Interviewer: The starting design is a nanobody against RPB4, an RNA polymerase II subunit, from Hepatospora eriocheir.

The target sequence is: MFELGEENRKASIPEVYHIMNEIKDRYQYNNSNRAIVFRETFEYVRELNQIENSKDLENLKKLLKEEFYLKGDDISSLLSLFPSTVVEVRALIPTLKYIDDEIIKQFLNQMKKIKK

The nanobody sequence is: EVQLVESGGGLVQPGGSLRLSCAASGFTLSGGLAAWFRQAPGKEREGVSGIRTLIGTTYYADSVKGRFTISSDNAKNTVYLQMNSLRPEDTAVYYCARQVPEGADYRWIDATYYWGKGTLVTVSS

The two are predicted to dock like this:
């Protein structure tokens, strides 16, 4: 679990992926236990990541915060779980349960545009 | 402090057009909803139109759909309402509204807003 700077929230899977991707060369040929754990963790996070482009990630985070005023942990949950339907959002992220369907559909449409 | 200043109101004949402007000052509001509401004498304030300023989604009351167009210029922190084919029943004070970022309600009609002081639109019969 990672904390992101001054926001004091849990990091999302894509955020962890891109941080680890930036430093992966430090662990490429090292056989220490720390390096082995790093590479295994990175591969796991890579398999779960839905956002390959780091610029797209930053733009989506900004949009979810500034257009829809979503809270930091809800943004992290959306980025990590990457739901595709209103039903999934409400089932997986209880703090968003009472948001109107139209609004959930709008931010899901924005997320869909950047999925790879 | 956020201040919203409407302009463009006035007297117009039925069938005419007006363009309302709403400039925000005090600080720049990035993203979120902007909207126009109106209140005719003896009536409750009602929603006219809304826009999500970053993604461009627009909303209209049924009574104005096809006649009014909302738009935003984010660089100027300004929201516009183009009102065409005006009718006497459009006579009202028109209020600009910008979403409070800490509001709990995300639907345009139910959002928490900063409010402007209003501009009078009179459509003479």

How does it sit?

Designer: Every structure and outcome here is computed, not measured. Numbering runs sequentially along each chain, without an antibody scheme. The nanobody covers two target helices and adjoining loops. In CDR1, S30 and G32 hydrogen-bond to the target's E66, and G32 also to E67. CDR2 lies against the target's L63, E66, E67, F68, E102, Q106 and Q110, while CDR3 reaches its F68, Y69, I99, D100 and I103. Each design is compared with the best so far, the parent sequence.

Interviewer: Could G31A with L54E weaken the interaction?

Designer: G31 in CDR1 grazes the target's E66, E67 and Y69. L54 in CDR2 rests against L63, E66 and E67, and its backbone bonds to E67. Yes, predicted binding is far weaker, with no reliable pose. A glutamate beside two target glutamates may be repelled, though the alanine could also contribute.

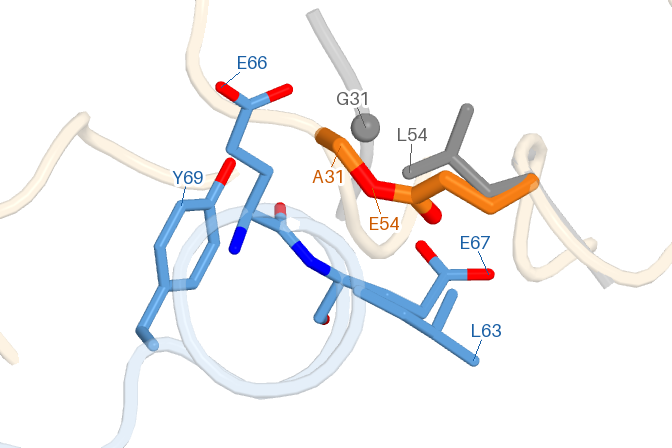
L54E and G31A on the parent pose near target L63, E66, E67 and Y69, with old side chains gray, new ones orange and target residues blue. The close-ups each come from a single predicted structure, whose polar contacts are dashed; only those that persist from model to model count as bonds in the text.

Interviewer: Comment on whether G32D with Y106L favours or disfavours binding.

Designer: G32 bonds through its backbone to the target's E66 and E67. Y106 in CDR3 contacts F68, Y69, I99 and I103, and hydrogen-bonds to Y69's backbone. The pair is predicted to disfavour binding heavily, leaving the placement uncertain. Aspartate brings more acid to an acidic patch, and leucine cannot make tyrosine's hydrogen bond; either might matter.

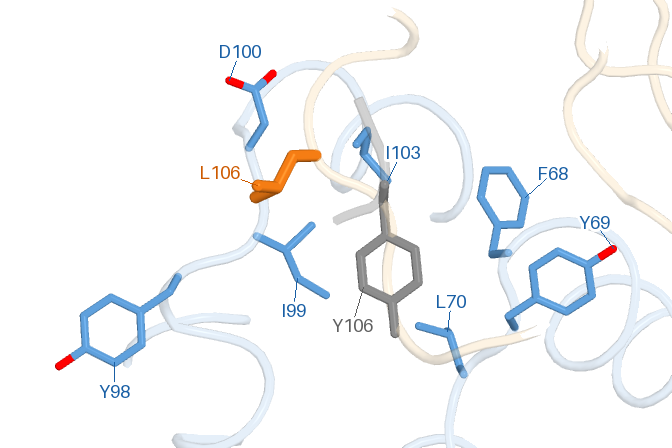
Y106L on the parent pose near target F68, Y69, I99 and I103.

Interviewer: I'm worried S30Y with G31E might wreck binding. Should I be?

Designer: S30 hydrogen-bonds to the target's E66, and G31 sits lightly beside it. Yes, binding is predicted to worsen greatly, and no dependable pose emerges. Added bulk and negative charge probably suit this close approach to E66 and E67 poorly.

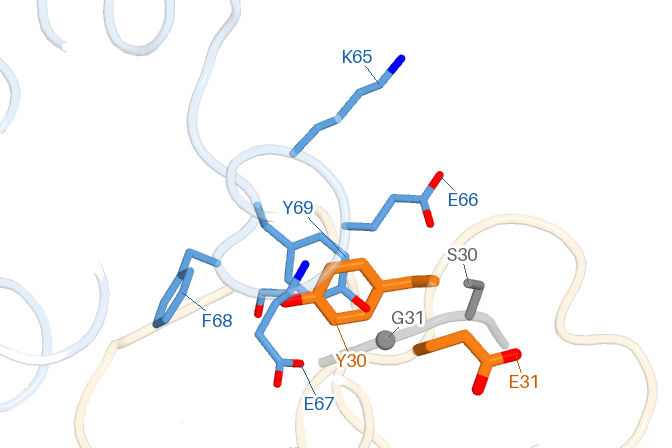
S30Y and G31E on the parent pose near target E66, E67 and Y69.

Interviewer: Tell me plainly whether G32I with R52W helps or harms.

Designer: G32 makes those backbone bonds, while R52 in CDR2 leans on the target's F68 and hydrogen-bonds to Q106. It harms predicted binding badly, and the model cannot settle on a pose. Both replacements are bulky and may crowd the interface.

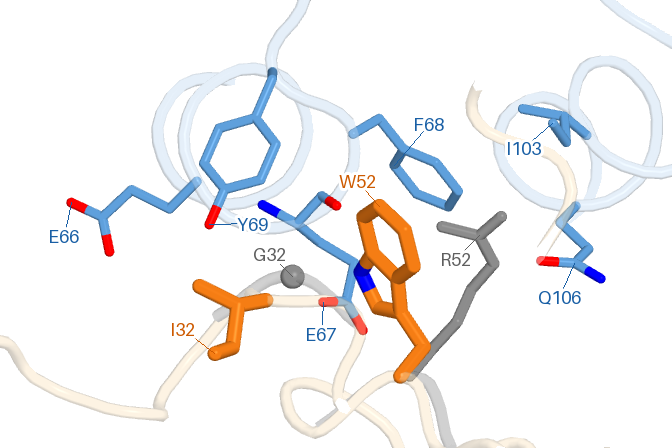
R52W and G32I on the parent pose near target E66, E67, F68 and Q106.

Interviewer: Is the G32A, Y106D and R107N variant predicted to strengthen or weaken binding?

Designer: Besides G32's backbone bonds and Y106's contacts around the target's F68, this involves R107 in CDR3, which lies against the target's D100. It is predicted to weaken binding greatly, without a convincing pose. Trading a ring for aspartate beside hydrophobic residues seems costly, but the substitutions cannot be separated.

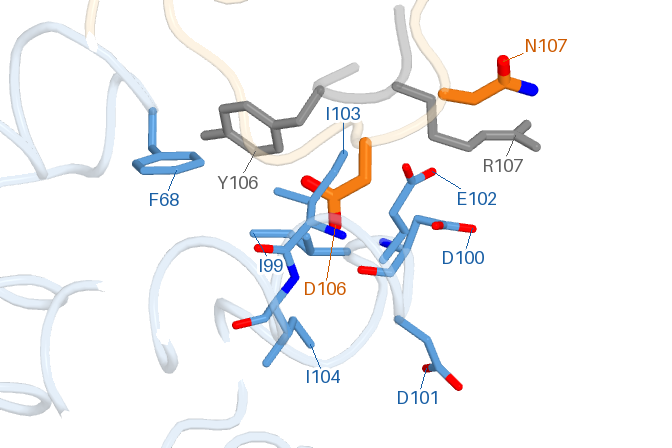
Y106D and R107N on the parent pose near target F68, I99, D100 and I103.

Interviewer: Could P101I with R107Y weaken the interaction?

Designer: P101 in CDR3 rests on the target's Y69, and R107 on its D100. Yes, predicted binding falls sharply, and the pose is unreliable. Proline restricts the backbone, so losing it might loosen CDR3, though this pair cannot establish that.

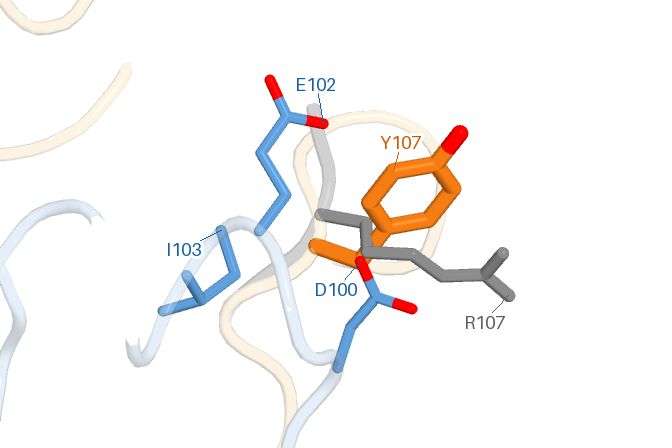
R107Y near target D100, E102 and I103.

Interviewer: Comment on whether G32Y, T57N and P101L favour or disfavour binding.

Designer: G32 bonds to the target's E66 and E67, T57 in CDR2 just brushes Q106, and P101 meets Y69. They strongly disfavour modelled binding, with no trustworthy placement. Every G32 replacement has accompanied a large decline, suggesting little room there, although none comes alone.

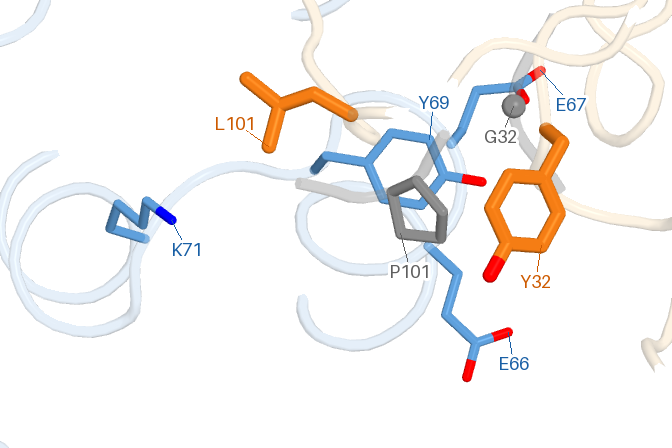
P101L and G32Y on the parent pose near target E66, E67, Y69 and K71.

Interviewer: Should I worry that P101F with R107H might wreck binding?

Designer: These residues again face the target's Y69 and D100, respectively. Yes, binding is predicted to be much worse, and the pose is unresolved. Designs with isoleucine, leucine or phenylalanine at 101 all fare poorly, hinting that proline's shape matters more than hydrophobicity.

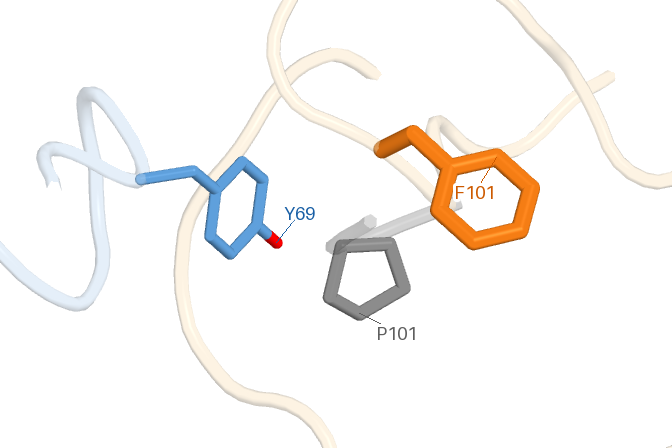
P101F on the parent pose beside target Y69.

Interviewer: Plainly, does G31R with Y106R help or harm?

Designer: G31 skims the target's E66, E67 and Y69, while Y106 nestles among F68, Y69, I99 and I103. It harms predicted binding severely, leaving no credible pose. Nearby acids evidently do not guarantee that arginine fits. Position 31 may need glycine's flexibility, and charge at 106 may suit its hydrophobic neighbours poorly.

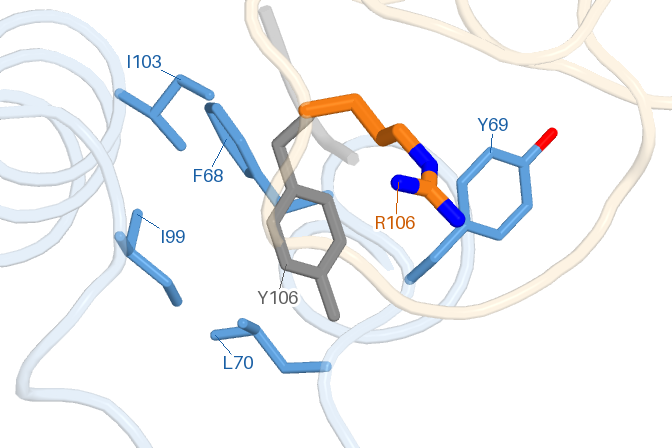
Y106R near target F68, Y69, L70, I99 and I103.

Interviewer: Are R52T, I55L and R107H predicted to strengthen or weaken binding?

Designer: R52 contacts the target's F68 and Q106, and R107 its D100. I55 in CDR2 fits against L63, E67 and Q110, with a backbone bond to E67. They are predicted to weaken it greatly, and no pose is well supported. Threonine may be too short to reach F68, and leucine branches differently from isoleucine, but the cause is unclear.

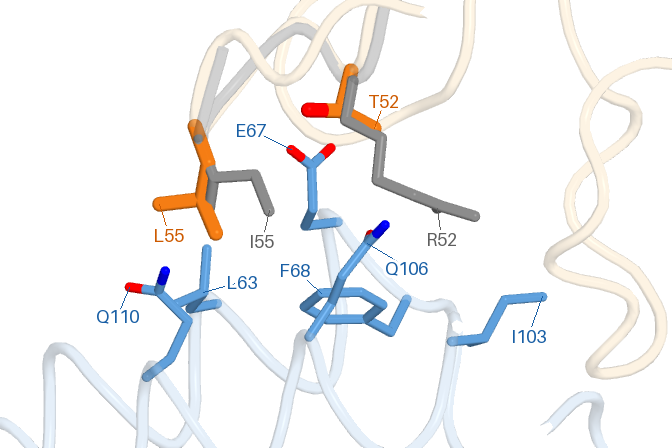
I55L and R52T on the parent pose near target L63, E67, F68, Q106 and Q110.

Interviewer: Could D105T with T112I weaken the interaction?

Designer: Both sit in CDR3, and neither consistently touches the target. Unlikely; predicted binding stays similar, so the parent sequence remains the starting design. T105 now contacts the target's F68, I99 and I103 and hydrogen-bonds to F68's backbone, while I112 stays out of contact. The binder's Y106 loses I99, so gains and losses may cancel.

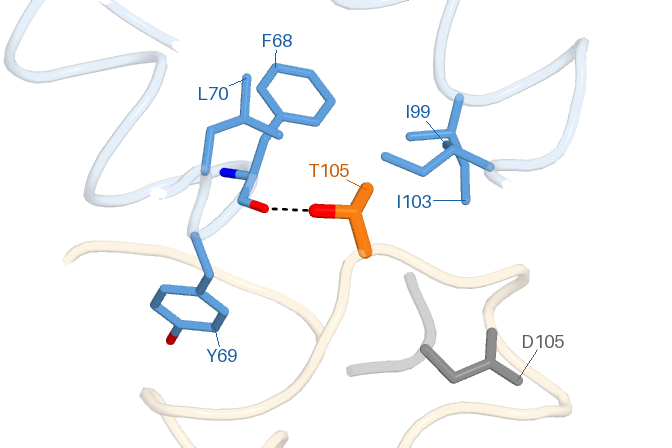
D105T near target F68, I99 and I103, with the parent laid onto the new pose.

Interviewer: Comment on whether S30N, R52L and L54R favour or disfavour binding.

Designer: S30 bonds to the target's E66, R52 meets F68 and Q106, and L54 covers L63, E66 and E67. They disfavour predicted binding, plainly though not drastically, and the pose is uncertain. Designs with either charge at 54 decline, so hydrophobic contact with L63 may matter.

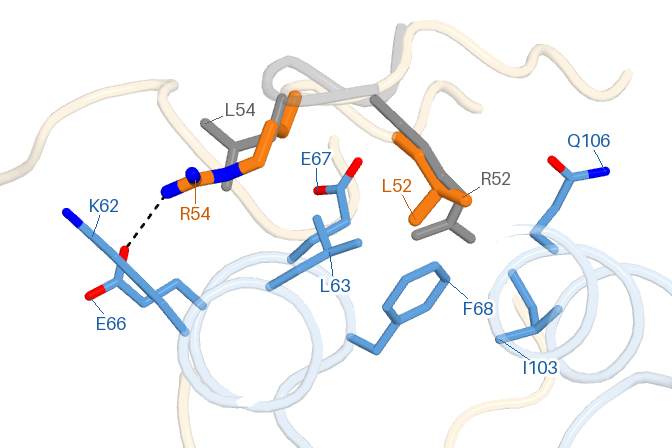
L54R and R52L near target L63, E66, E67, F68 and Q106.

Interviewer: I'm worried R52M with D105Y might wreck binding. Should I be?

Designer: R52 contacts the target's F68 and bonds to Q106; D105 has no lasting partner. No, predicted binding improves, and this becomes the parent sequence. M52 lies against the target's E67, F68 and Q106, and Y105 forms a backbone-to-backbone bond with D100. The binder's G32 gains such a bond with E67, and T57 replaces Y59 in bonding to Q106. Its Y106 and R107 lose their packing on I99 and D100, respectively. Flexible, unbranched methionine may fit where tryptophan, threonine and leucine might not, and removing aspartate near D100 may ease repulsion. Neither substitution earns the credit alone.

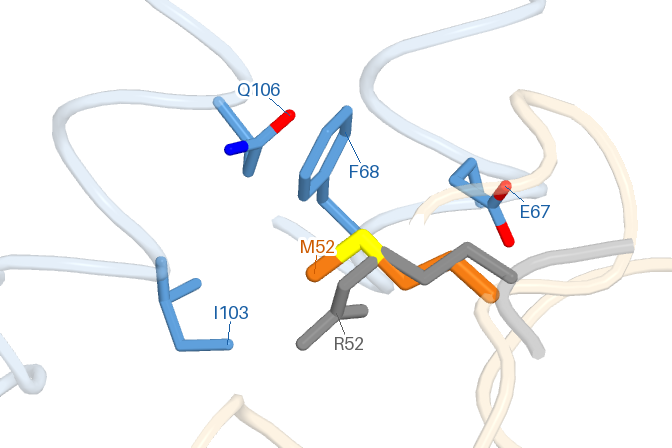
R52M near target E67, F68, I103 and Q106.

Interviewer: Tell me plainly whether R107Y with T112I helps or harms.

Designer: R107 now only grazes the target's D100, and T112 has no steady partner. It helps predicted binding, and both substitutions join the parent sequence. Y107 lies against the target's D100 and E102, while I112 remains out of contact. The binder's Y105 gains contact with F68 and a bond to E67's backbone, although G32 loses its backbone pairing with E66, and Y106 its packing on the target's Y98. Tyrosine's broad face may help at 107. Its earlier poor showing could reflect the accompanying P101I or the different parent.

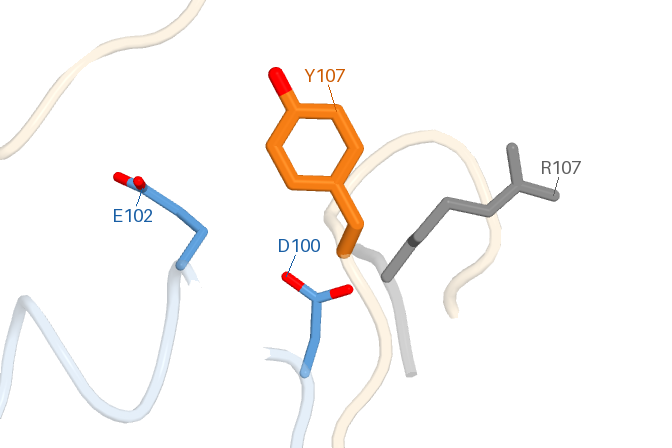
R107Y beside target D100 and E102.

Interviewer: Are Y59L, R98Y and A104P predicted to strengthen or weaken binding?

Designer: Y59 in CDR2 touches and hydrogen-bonds to the target's E102. In CDR3, R98 bonds to the target's Y69, and A104 brushes the target's Y98. They are predicted to weaken binding greatly, with no reliable pose, so none is kept. Lost hydrogen bonds or a proline-distorted loop could explain it.

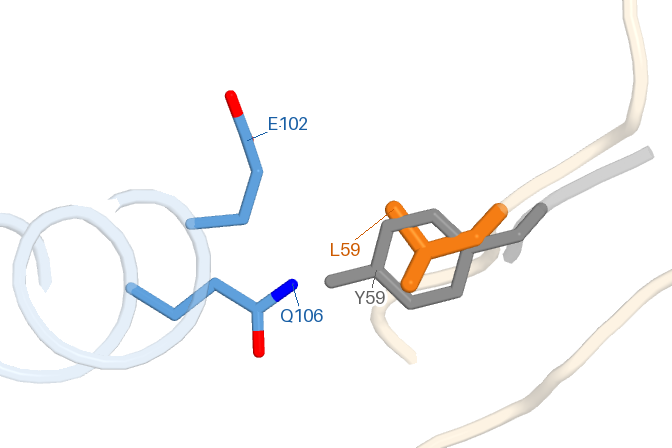
Y59L near target E102 and Q106.

Interviewer: Could A34V, V100T and Y106N weaken the interaction?

Designer: A34 in CDR1 has no steady contact. In CDR3, V100 skims the target's Y69, and Y106 now only brushes D100 and I103. Unlikely; predicted binding strengthens, and all three are kept. V34 and T100 make no lasting contact, and N106 remains peripheral. The binder's A104 gains contact with Y69, while G32 loses its backbone pairing with E67, and Y105 its links to E67 and F68. These contacts do not explain the gain. Y106 may have become replaceable once the earlier substitutions reduced its role.

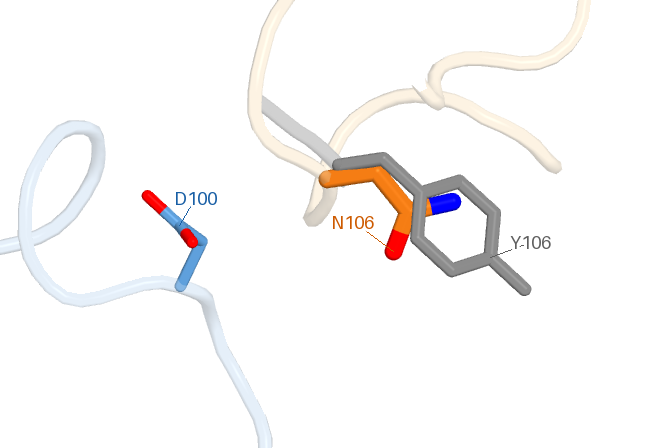
Y106N beside target D100.

Interviewer: Which design is best overall?

Designer: That last one, carrying A34V, R52M, V100T, D105Y, Y106N, R107Y and T112I. Its predicted binding is far better than the starting design's, and its interface is confidently modelled.

Its sequence is: EVQLVESGGGLVQPGGSLRLSCAASGFTLSGGLVAWFRQAPGKEREGVSGIMTLIGTTYYADSVKGRFTISSDNAKNTVYLQMNSLRPEDTAVYYCARQTPEGAYNYWIDAIYYWGKGTLVTVSS

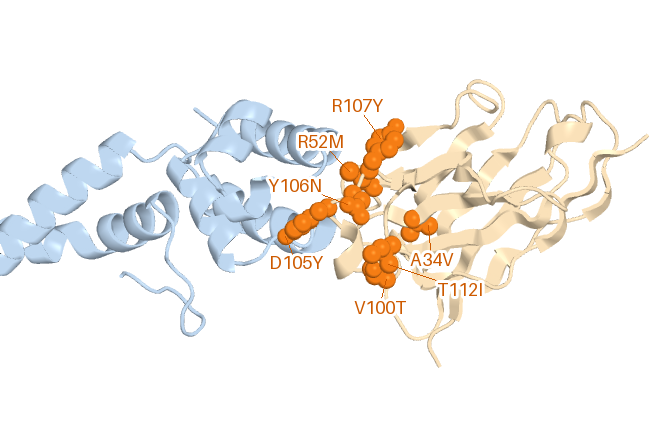
The final complex, with the target pale blue, the binder pale orange and side chains differing from the start as orange spheres.

Interviewer: What does this target want from a binder?

Designer: The predictions favour glycines at binder positions 31 and 32, whose backbones bond to the target's Y69 and E67. They favour hydrophobic CDR2 side chains: M52 against the target's F68 and Q106, and L54 and I55 against L63 and E67. The binder's T57 and Y59 supply hydroxyls suited to bonding with Q106 and E102.

In CDR3, the binder's R98 bonds to the target's Y69, while Q99, P101 and A104 rest against it. Tyrosines suit 105, against the target's L70 and I99, and 107, against E102. Position 106 can then be smaller and polar.

The predictions argue against adding side chains at 31 or 32, charging 54, replacing P101, or changing Y59, R98 and A104 together. Because substitutions always come in groups, each single-position preference remains an inference.